# Fitting a minibinder to a SnoaL-like domain-containing protein

A helix that mixes oily and charged side chains is an awkward thing to bind. Methionines and leucines offer surface to bury, but glutamates and arginines beside them are costly to pull away from water. The N-terminal stretch of our target, a SnoaL-like domain-containing protein, poses this problem to a helical minibinder of 63 residues.

Target sequence: MNMEDLERRLRVMEDVEEIKRLKARYCAYCDDNYNATAIASLFTEDAVWDGGIRGRADGRQGIHDFFFQASQRLPFAIHMVMNPDIEVNGDTATGSWYLFQACTYAEDNQAIWGSGRYDEEYVRLDGVWMFKHLKLTWFFWTPFEQGWAKAQFS

Starting binder sequence: QKLNPEEDEILRRFHKLLRRRYEVDITFEDLERAFFAADDPAEMLFDAIIAGSQAFAERHYLR

The two are predicted to dock like this:
Amino acid sequence: MNMEDLERRLRVMEDVEEIKRLKARYCAYCDDNYNATAIASLFTEDAVWDGGIRGRADGRQGIHDFFFQASQRLPFAIHMVMNPDIEVNGDTATGSWYLFQACTYAEDNQAIWGSGRYDEEYVRLDGVWMFKHLKLTWFFWTPFEQGWAKAQFS
Amino acid sequence: QKLNPEEDEILRRFHKLLRRRYEVDITFEDLERAFFAADDPAEMLFDAIIAGSQAFAERHYLR
């Protein structure tokens, strides 16, 4: 293997690790009372956050405003992501993840849990990996006391 | 033996990955020595990543 091939393979390994760190920061900022400024900073200016039944936000400002509103409604959230499948192609990448989430709605202090699949696109701009497109498809989103077996969606 | 600038950059990046991601306590000098001693330096570097990942798992998840 020549040095050019070695450097190319190393770069892919580094990029995969940085994208995992990016996703971890996204989850941490969501769990930090949906810190809207921090969350939005992870997205490109023209990015899309598509949460399916939970809504859609276009552009960094739209994403900021969406998560600011989420912070008012959801005083507790924890995002557990797993099973990353990441493919890097130069300065672009795609990734898929599974999500398991618990949260509390401020209204009636209601416990909710859910699971879904992220399908995401990333870009590297000025040495920094960012979300370009995030799509979340829900498997269930239901009150904890109901559980998914009774109703996958309330 | 002496690293050219390209080799030096690549070894520094592997060293950083080993130390920070997998907490392998290896000096750059030891990694450089292993690089020149290997029949296939590229294979050695990837084998070091695999070994570092396994050792990390044993320290944090396995007993």
């Amino acid at each position: 293997m020549n040095m050019e091939d070695l450097e190319r393979r190393l770069r892919v390994m580094e990029d995969v690790e940085e994208i995992k760190r990016l996703k971890a920061r996204y989850c941490a900022y969501c769990d930090d009372n949906y810190n809207a400024t921090a969350i939005a900073s992870l997205f490109t200016e023209d990015a899309v956050w598509d949460g399916g039944i939970r809504g859609r936000a276009d552009g960094r400002q739209g994403i900021h405003d969406f998560f600011f509103q989420a912070s008012q409604r959801l005083p507790f959230a924890i995002h557990m992501v797993m099973n990353p499948d990441i493919e890097v192609n130069g300065d672009t990448a795609t990734g898929s993840w599974y999500l398991f989430q618990a949260c509390t709605y401020a209204e009636d202090n209601q416990a909710i849990w859910g699971s879904g699949r992220y399908d995401e696109e990333y870009v590297r701009l000025d040495g920094v990996w960012m979300f370009k497109h995030l799509k979340l498809t829900w498997f269930f989103w239901t009150p904890f006391e109901q559980g998914w077996a009774k109703a996958q969606f309330s | 033996q002496k690293l050219n600038p390209e080799e030096d950059e690549i070894l520094r990046r592997f060293h950083k990955l080993l130390r920070r991601r997998y907490e392998v306590d290896i000096t750059f000098e030891d990694l450089e020595r292993a690089f020149f001693a290997a029949d296939d330096p590229a294979e050695m570097l990837f084998d070091a990543i695999i070994a570092g990942s396994q050792a990390f798992a044993e320290r944090h998840y396995l007993r």

Nothing here is measured in a lab: the structures are predicted, and every outcome is a computed judgment of the interface. Each trial makes one or two replacements in the working design, meaning the best variant so far, and is ranked against it. At the outset that is the starting binder, which has no reliable predicted position on the target.

## Trial 1: E43Q

Binder E43, in helix 3, becomes glutamine, which keeps the shape and drops the negative charge. The glutamate has no known target partner.

Predicted affinity is about the same, and the replacement is not kept. The binder still cannot be placed with confidence, so removing this charge alone seems to settle little.

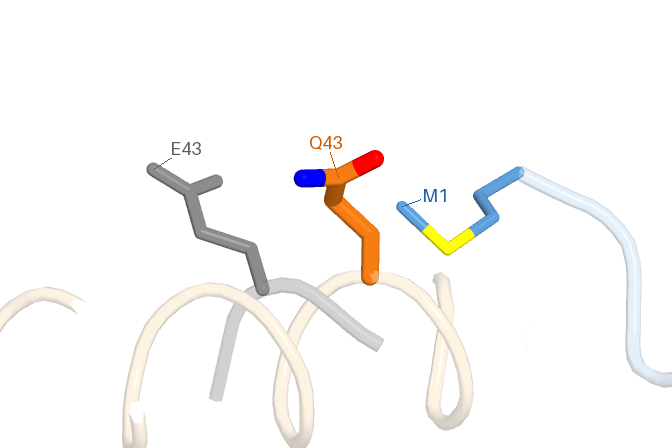
E43Q is shown with target M1, with the old side chain in gray, the new one in orange and the target residue in blue. Dashes in these pictures mark polar contacts in a single prediction; some don't hold up in repeat predictions, and the text doesn't count them.

## Trial 2: L17K and I49K

Lysine replaces two hydrophobic binder residues, L17 in helix 1 and I49 in helix 3. Neither has dependable contacts in the starting model.

The pair is predicted to weaken binding and is set aside. The variant's position is also uncertain. Charging two oily positions may spoil useful packing, but their effects cannot be separated.

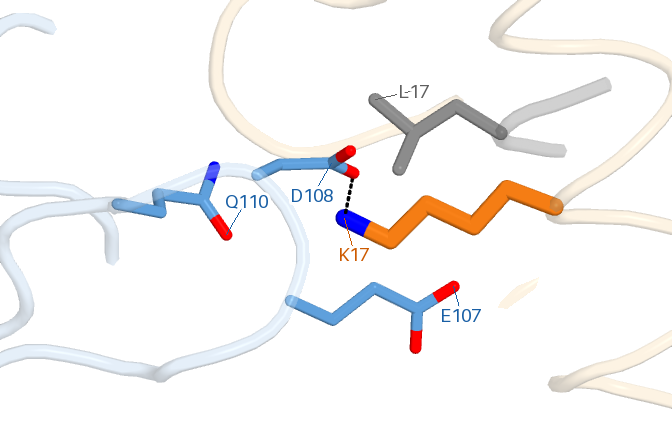
L17K is shown with target E107, D108 and Q110, with the old binder laid onto the new pose.

## Trial 3: R13Y

In helix 1, binder R13, whose partners are so far undefined, trades its flexible, positive side chain for an aromatic tyrosine.

Predicted affinity is lower, so arginine stays. No trustworthy arrangement of the complex emerges, leaving no contacts to explain the decline.

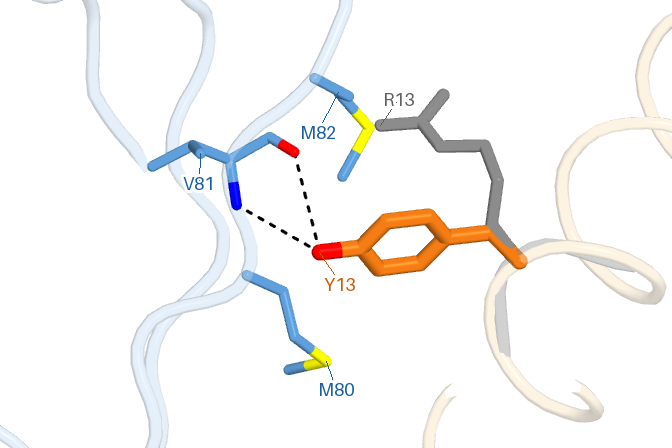
R13Y appears with target M80, V81 and M82, with the old binder overlaid on the new pose.

## Trial 4: E6V and R13H

Two charged residues of binder helix 1 change together, E6 to a small, branched valine and R13 to a mostly neutral histidine. What either originally touches is unknown.

The combination is predicted to be harmful and is dropped. Placement remains doubtful, and the cost could come from either lost charge or from valine's modest taste for helices.

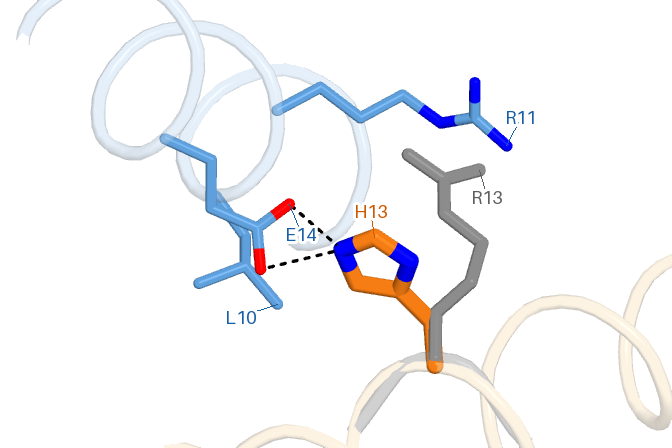
R13H is drawn with target L10, R11 and E14, with the old binder laid onto the new pose.

## Trial 5: R13Y and F14I

Tyrosine returns at binder position 13, while the neighboring F14 swaps its ring for isoleucine. Neither original residue has an established target contact.

Binding is predicted to be weaker, and the working design stands. The complex is still poorly defined. Whatever isoleucine does alone, it does not turn R13Y into an improvement.

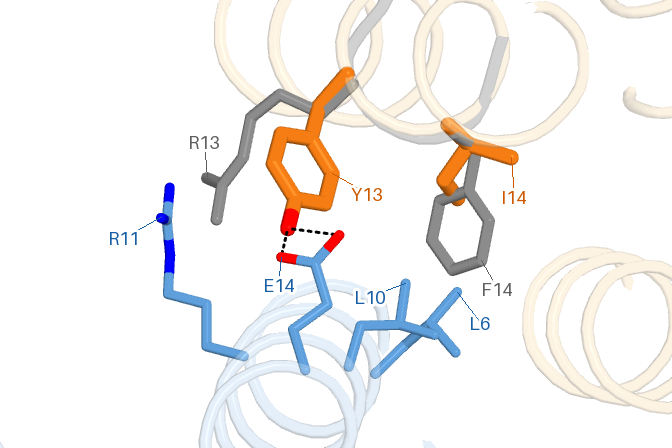
R13Y and F14I are shown with target L6, L10, R11 and E14, with the old binder superimposed on the new pose.

## Trial 6: E7R and R13K

Binder E7 reverses its charge, and R13 becomes lysine, which stays positive. Both sit in helix 1, without assignable partners.

This variant has lower predicted affinity and is not kept. It also lacks a credible pose. Lysine may be an imperfect stand-in for arginine, but the reversal at position 7 could equally be responsible.

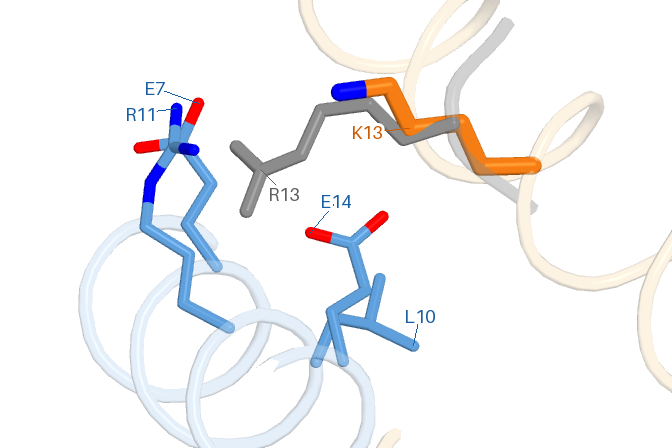
R13K is shown with target E7, L10, R11 and E14.

## Trial 7: R13L and I49R

Binder helix 1 loses an arginine to leucine, while helix 3 gains one in place of I49. The starting model offers no firm contacts for either site.

Together the replacements are predicted to be harmful, so neither stays. The net charge is unchanged, which hints that the location of charged and oily groups matters, although the pose is too uncertain to say how.

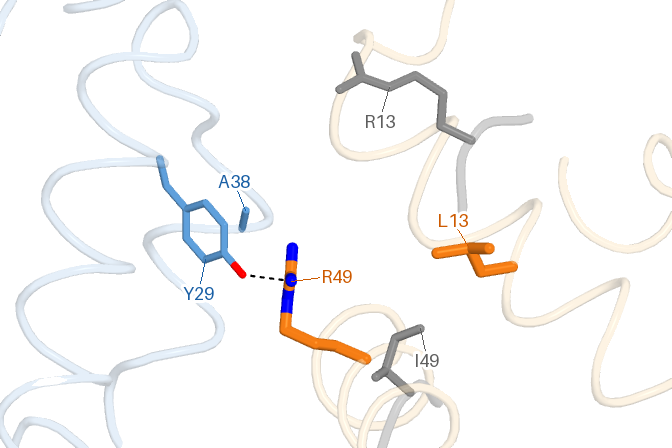
R13L and I49R appear with target Y29 and A38, with the old binder laid onto the new pose.

## Trial 8: F14V

Binder F14, a bulky aromatic residue in helix 1 with no defined target partner, shrinks to valine.

Predicted affinity is far higher, and F14V joins the working design. The binder now takes a definite position along the target's N-terminal helix, with V14 resting against target L10. A plausible reading is that phenylalanine is too large to let the helices meet, whereas valine leaves room and still offers a hydrophobic surface. Isoleucine is also smaller than phenylalanine, but it appears only alongside the unfavorable R13Y, which may mask any benefit.

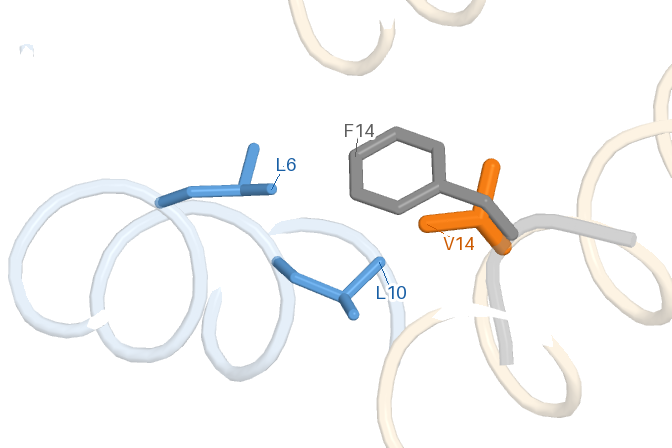
F14V is shown with target L6 and L10.

## Trial 9: F35V

The same exchange of phenylalanine for valine now falls in binder helix 2, where F35 lies against target M3.

It is predicted to weaken binding greatly, and F35 is retained. Valine makes no consistent contact with the target. Binder R13 also loses its packing against target E7 and E14, and binder A42 loses target N2. New contacts, from binder I10 to target L6 and a salt bridge from binder E43 to target R9, do not compensate. Position 35 probably needs the ring's reach to cover M3.

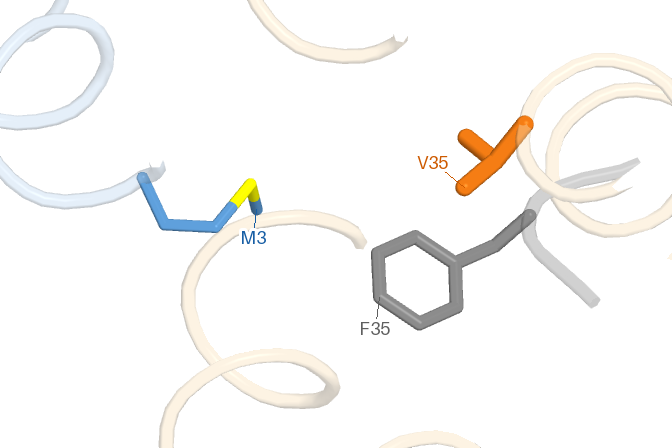
F35V is shown with target M3.

## Trial 10: F46D

Binder F46, in helix 3, touches target M1, L6, R9 and M13. Its replacement is aspartate, short and negatively charged.

Predicted affinity falls sharply, and the variant is discarded. D46 forms a salt bridge with target R9, but the ring's packing is gone and the binder shifts. Binder R13 no longer lies against target E7 and E14, and binder E6 comes close to the like-charged target E7. Despite some new packing on target M3 and L6, an ion pair seems a poor exchange for covering a broad hydrophobic patch.

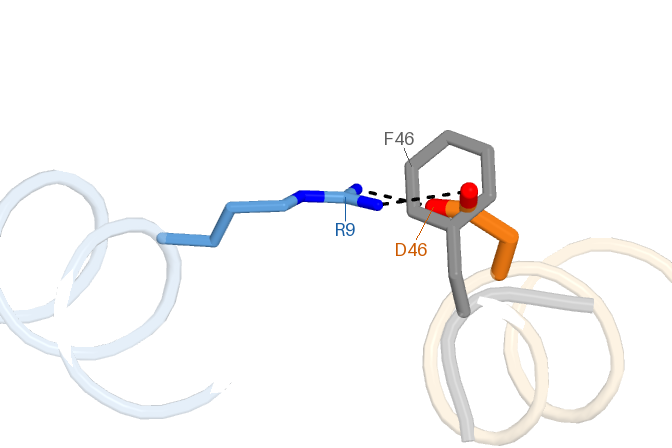
F46D is drawn with target R9, with the old binder overlaid on the new pose.

## Trial 11: F35D

Aspartate next takes the place of binder F35, the helix 2 ring that meets target M3.

The replacement is predicted to be very harmful and is not adopted. The binder can no longer be positioned reliably at all. Since both a small oily residue and a small charged one fare badly here, the likely common cause is the loss of a large hydrophobic side chain.

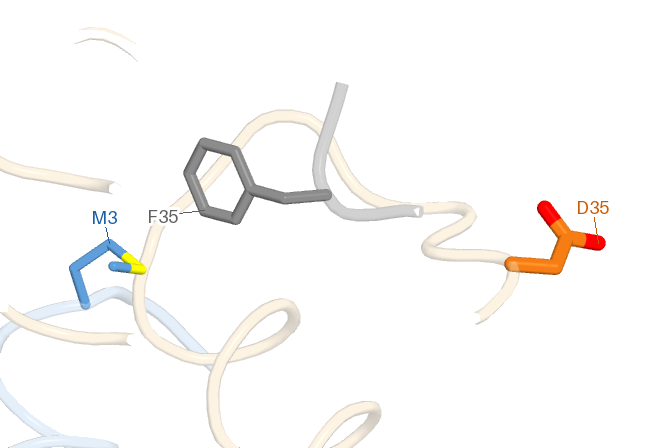
F35D is shown with target M3, with the variant laid onto the earlier design's pose.

## Trial 12: F46E and I50V

In binder helix 3, glutamate replaces F46, which covers target M1, L6, R9 and M13. One turn along, valine replaces I50, which only grazes target M13.

Predicted affinity is much lower, so both are dropped. E46 keeps contact with target M1 and R9 and forms a salt bridge to the latter, but loses L6 and M13. V50 has no lasting target contact. The result resembles F46D and fits a need for hydrophobic coverage, though I50V may share the blame.

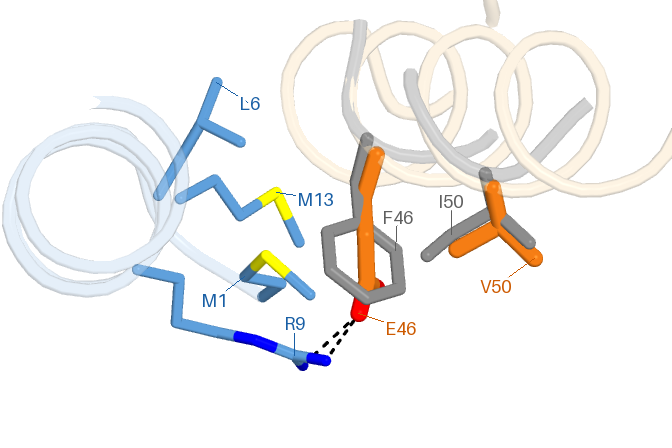
F46E and I50V are shown with target M1, L6, R9 and M13.

## Trial 13: R13A

In the working design, binder R13 lies across target E7, L10 and E14, forming salt bridges with both glutamates while sitting near the positive target R11. Alanine cuts it back to a methyl group.

Binding is predicted to be far weaker, and arginine remains. The variant has no dependable pose. Arginine probably holds the helices in register, with its carbon chain against leucine and its charged tip between the acids. Those roles appear to outweigh any repulsion from target R11.

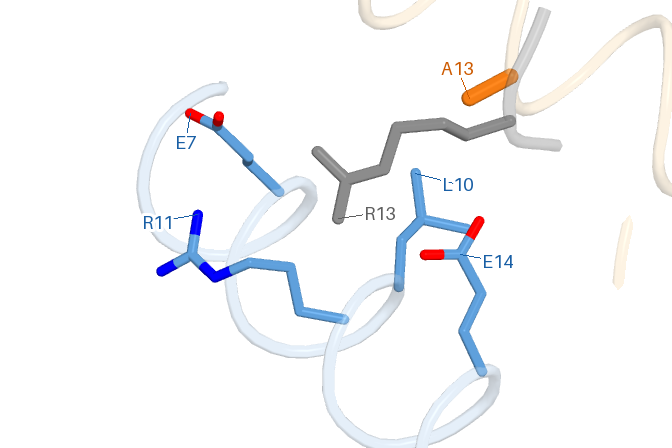
R13A is shown with target E7, L10, R11 and E14.

## Trial 14: Y22N

Binder Y22, late in helix 1, leans against target E17 and makes a hydrogen bond to it. The replacement, asparagine, is also polar but much shorter.

The change is predicted to be strongly harmful, leaving the working design as it is. N22 finds no stable partner, and binder F46 loses contact with target M13. Binder R20 gains a salt bridge to target E18 but also approaches the positive target R21. The ability to make hydrogen bonds seems of little use without tyrosine's length and flat surface.

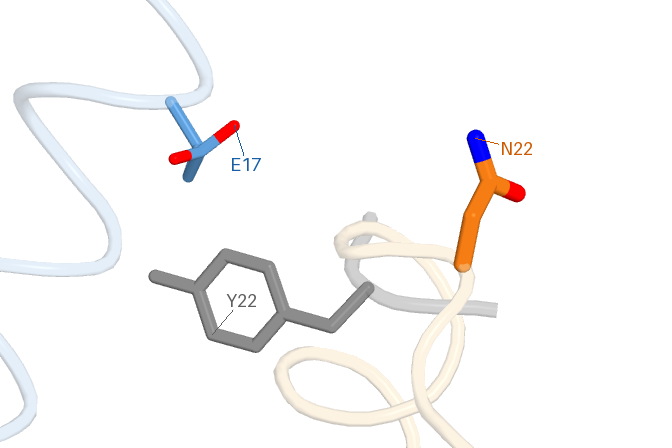
Y22N is shown with target E17.

## Trial 15: E7D and F46R

Binder E7, which just brushes target M3, shortens to aspartate. At the same time, arginine replaces binder F46 over target M1, L6, R9 and M13.

Predicted affinity drops a long way, and neither replacement is kept. D7 still only brushes M3. R46 retains packing with M1 alone and brings its positive charge near target R9, while contacts along binder helix 1 rearrange. Lost packing and repulsion at position 46 are the likelier causes, although this trial does not isolate them.

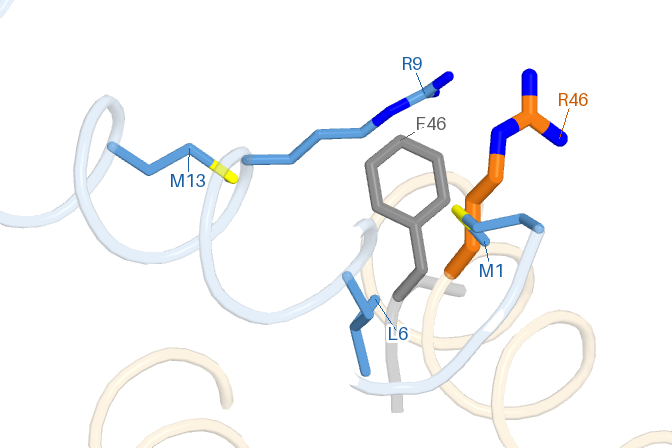
F46R is shown with target M1, L6, R9 and M13.

## Trial 16: E43M and I50E

Two residues of binder helix 3 make only glancing contacts, E43 with target M1 and I50 with target M13. They become methionine and glutamate, respectively.

The pair is predicted to weaken binding severely and is rejected. Locally, the new contacts look attractive: M43 settles against target M1, and E50 forms a salt bridge with target R9. Elsewhere, binder R13 loses packing with target E7, and binder R20 moves against the like-charged target R21. These mixed changes do not clearly explain so large a loss.

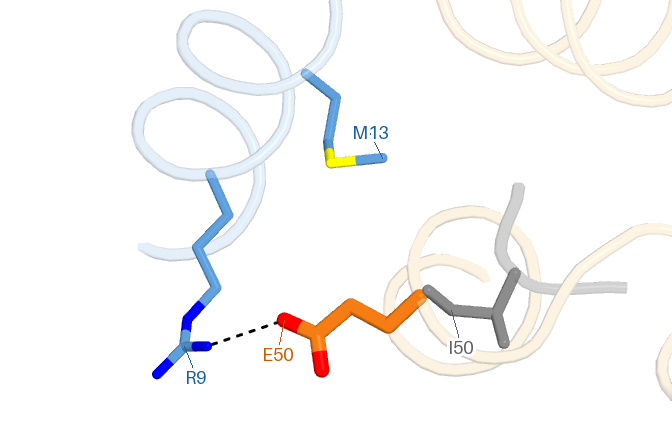
I50E is shown with target R9 and M13.

## Trial 17: R21D and E43Q

Binder R21, in helix 1, forms a salt bridge with target E17 but also presses against the target's own R21, a like charge. It becomes aspartate, while binder E43, scarcely in contact with target M1, becomes glutamine.

Predicted affinity is much higher, and both replacements enter the working design. D21 forms a salt bridge with target R21, although it now sits against the like-charged target E17. Binder R20 gains a salt bridge to target E18 and a backbone hydrogen bond to target R21. Binder L17 picks up target M13, while binder L45 loses target M3. Q43 remains at the fringe of M1.

The charge reversal plausibly lets binder R20 and D21 complement target E18 and R21. E43Q is predicted to be harmless in trial 1, but that binder has no settled pose, so the gain here must be credited to the pair.

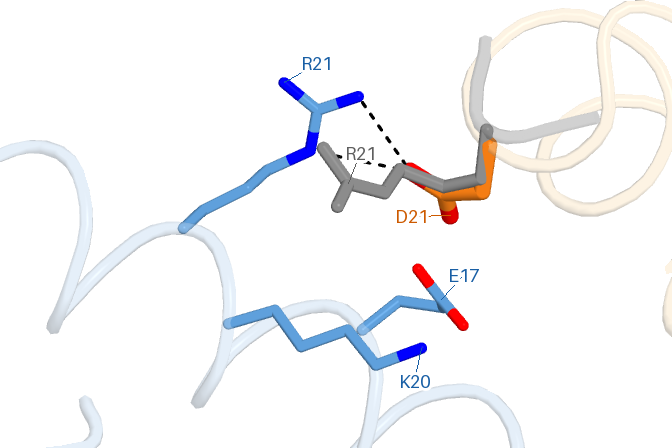
R21D is shown with target E17, K20 and R21.

## The design with F14V, R21D and E43Q

The best variant of the series carries F14V, R21D and E43Q. Its predicted affinity is far higher than that of the starting binder, and its interface is modelled with confidence.

Final binder sequence: QKLNPEEDEILRRVHKLLRRDYEVDITFEDLERAFFAADDPAQMLFDAIIAGSQAFAERHYLR

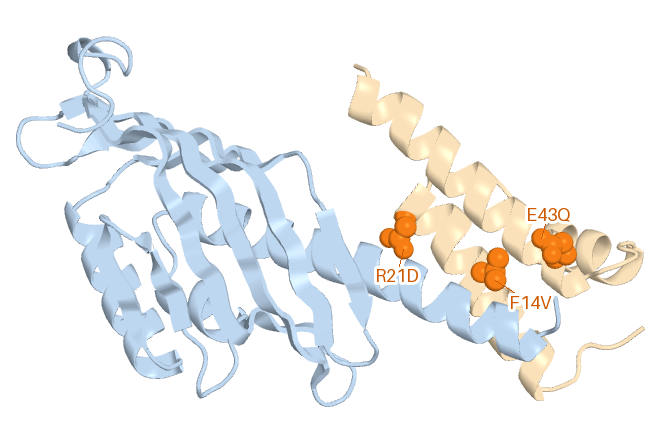
The whole final complex is shown with the target in pale blue, the binder in pale orange and the side chains that differ from the start as orange spheres.

## What this target wants from a binder

The predictions favor large hydrophobic side chains over the target's N-terminal end, with binder F35 on target M3 and binder F46 on target M1, L6 and R9. Binder I10, L17, A42, L45 and I49 extend this packing, though none is tested alone. At position 14, facing target L10, compact valine is preferred to phenylalanine.

Along the charged part of the site, the predictions favor an arginine at binder position 13 that spans target E7 and E14, and a tyrosine at 22 that reaches target E17. An acidic residue at binder position 21, paired with target R21 while binder R20 pairs with target E18, also appears favorable, at least in the company of Q43.

The changes to avoid are shrinking binder R13, Y22 or F35, restoring the ring at position 14, and putting either charge at position 46. A new salt bridge is not enough by itself: every variant that gains one to target R9 has much lower predicted affinity. Charge pairing seems to pay only when the main hydrophobic contacts stay in place.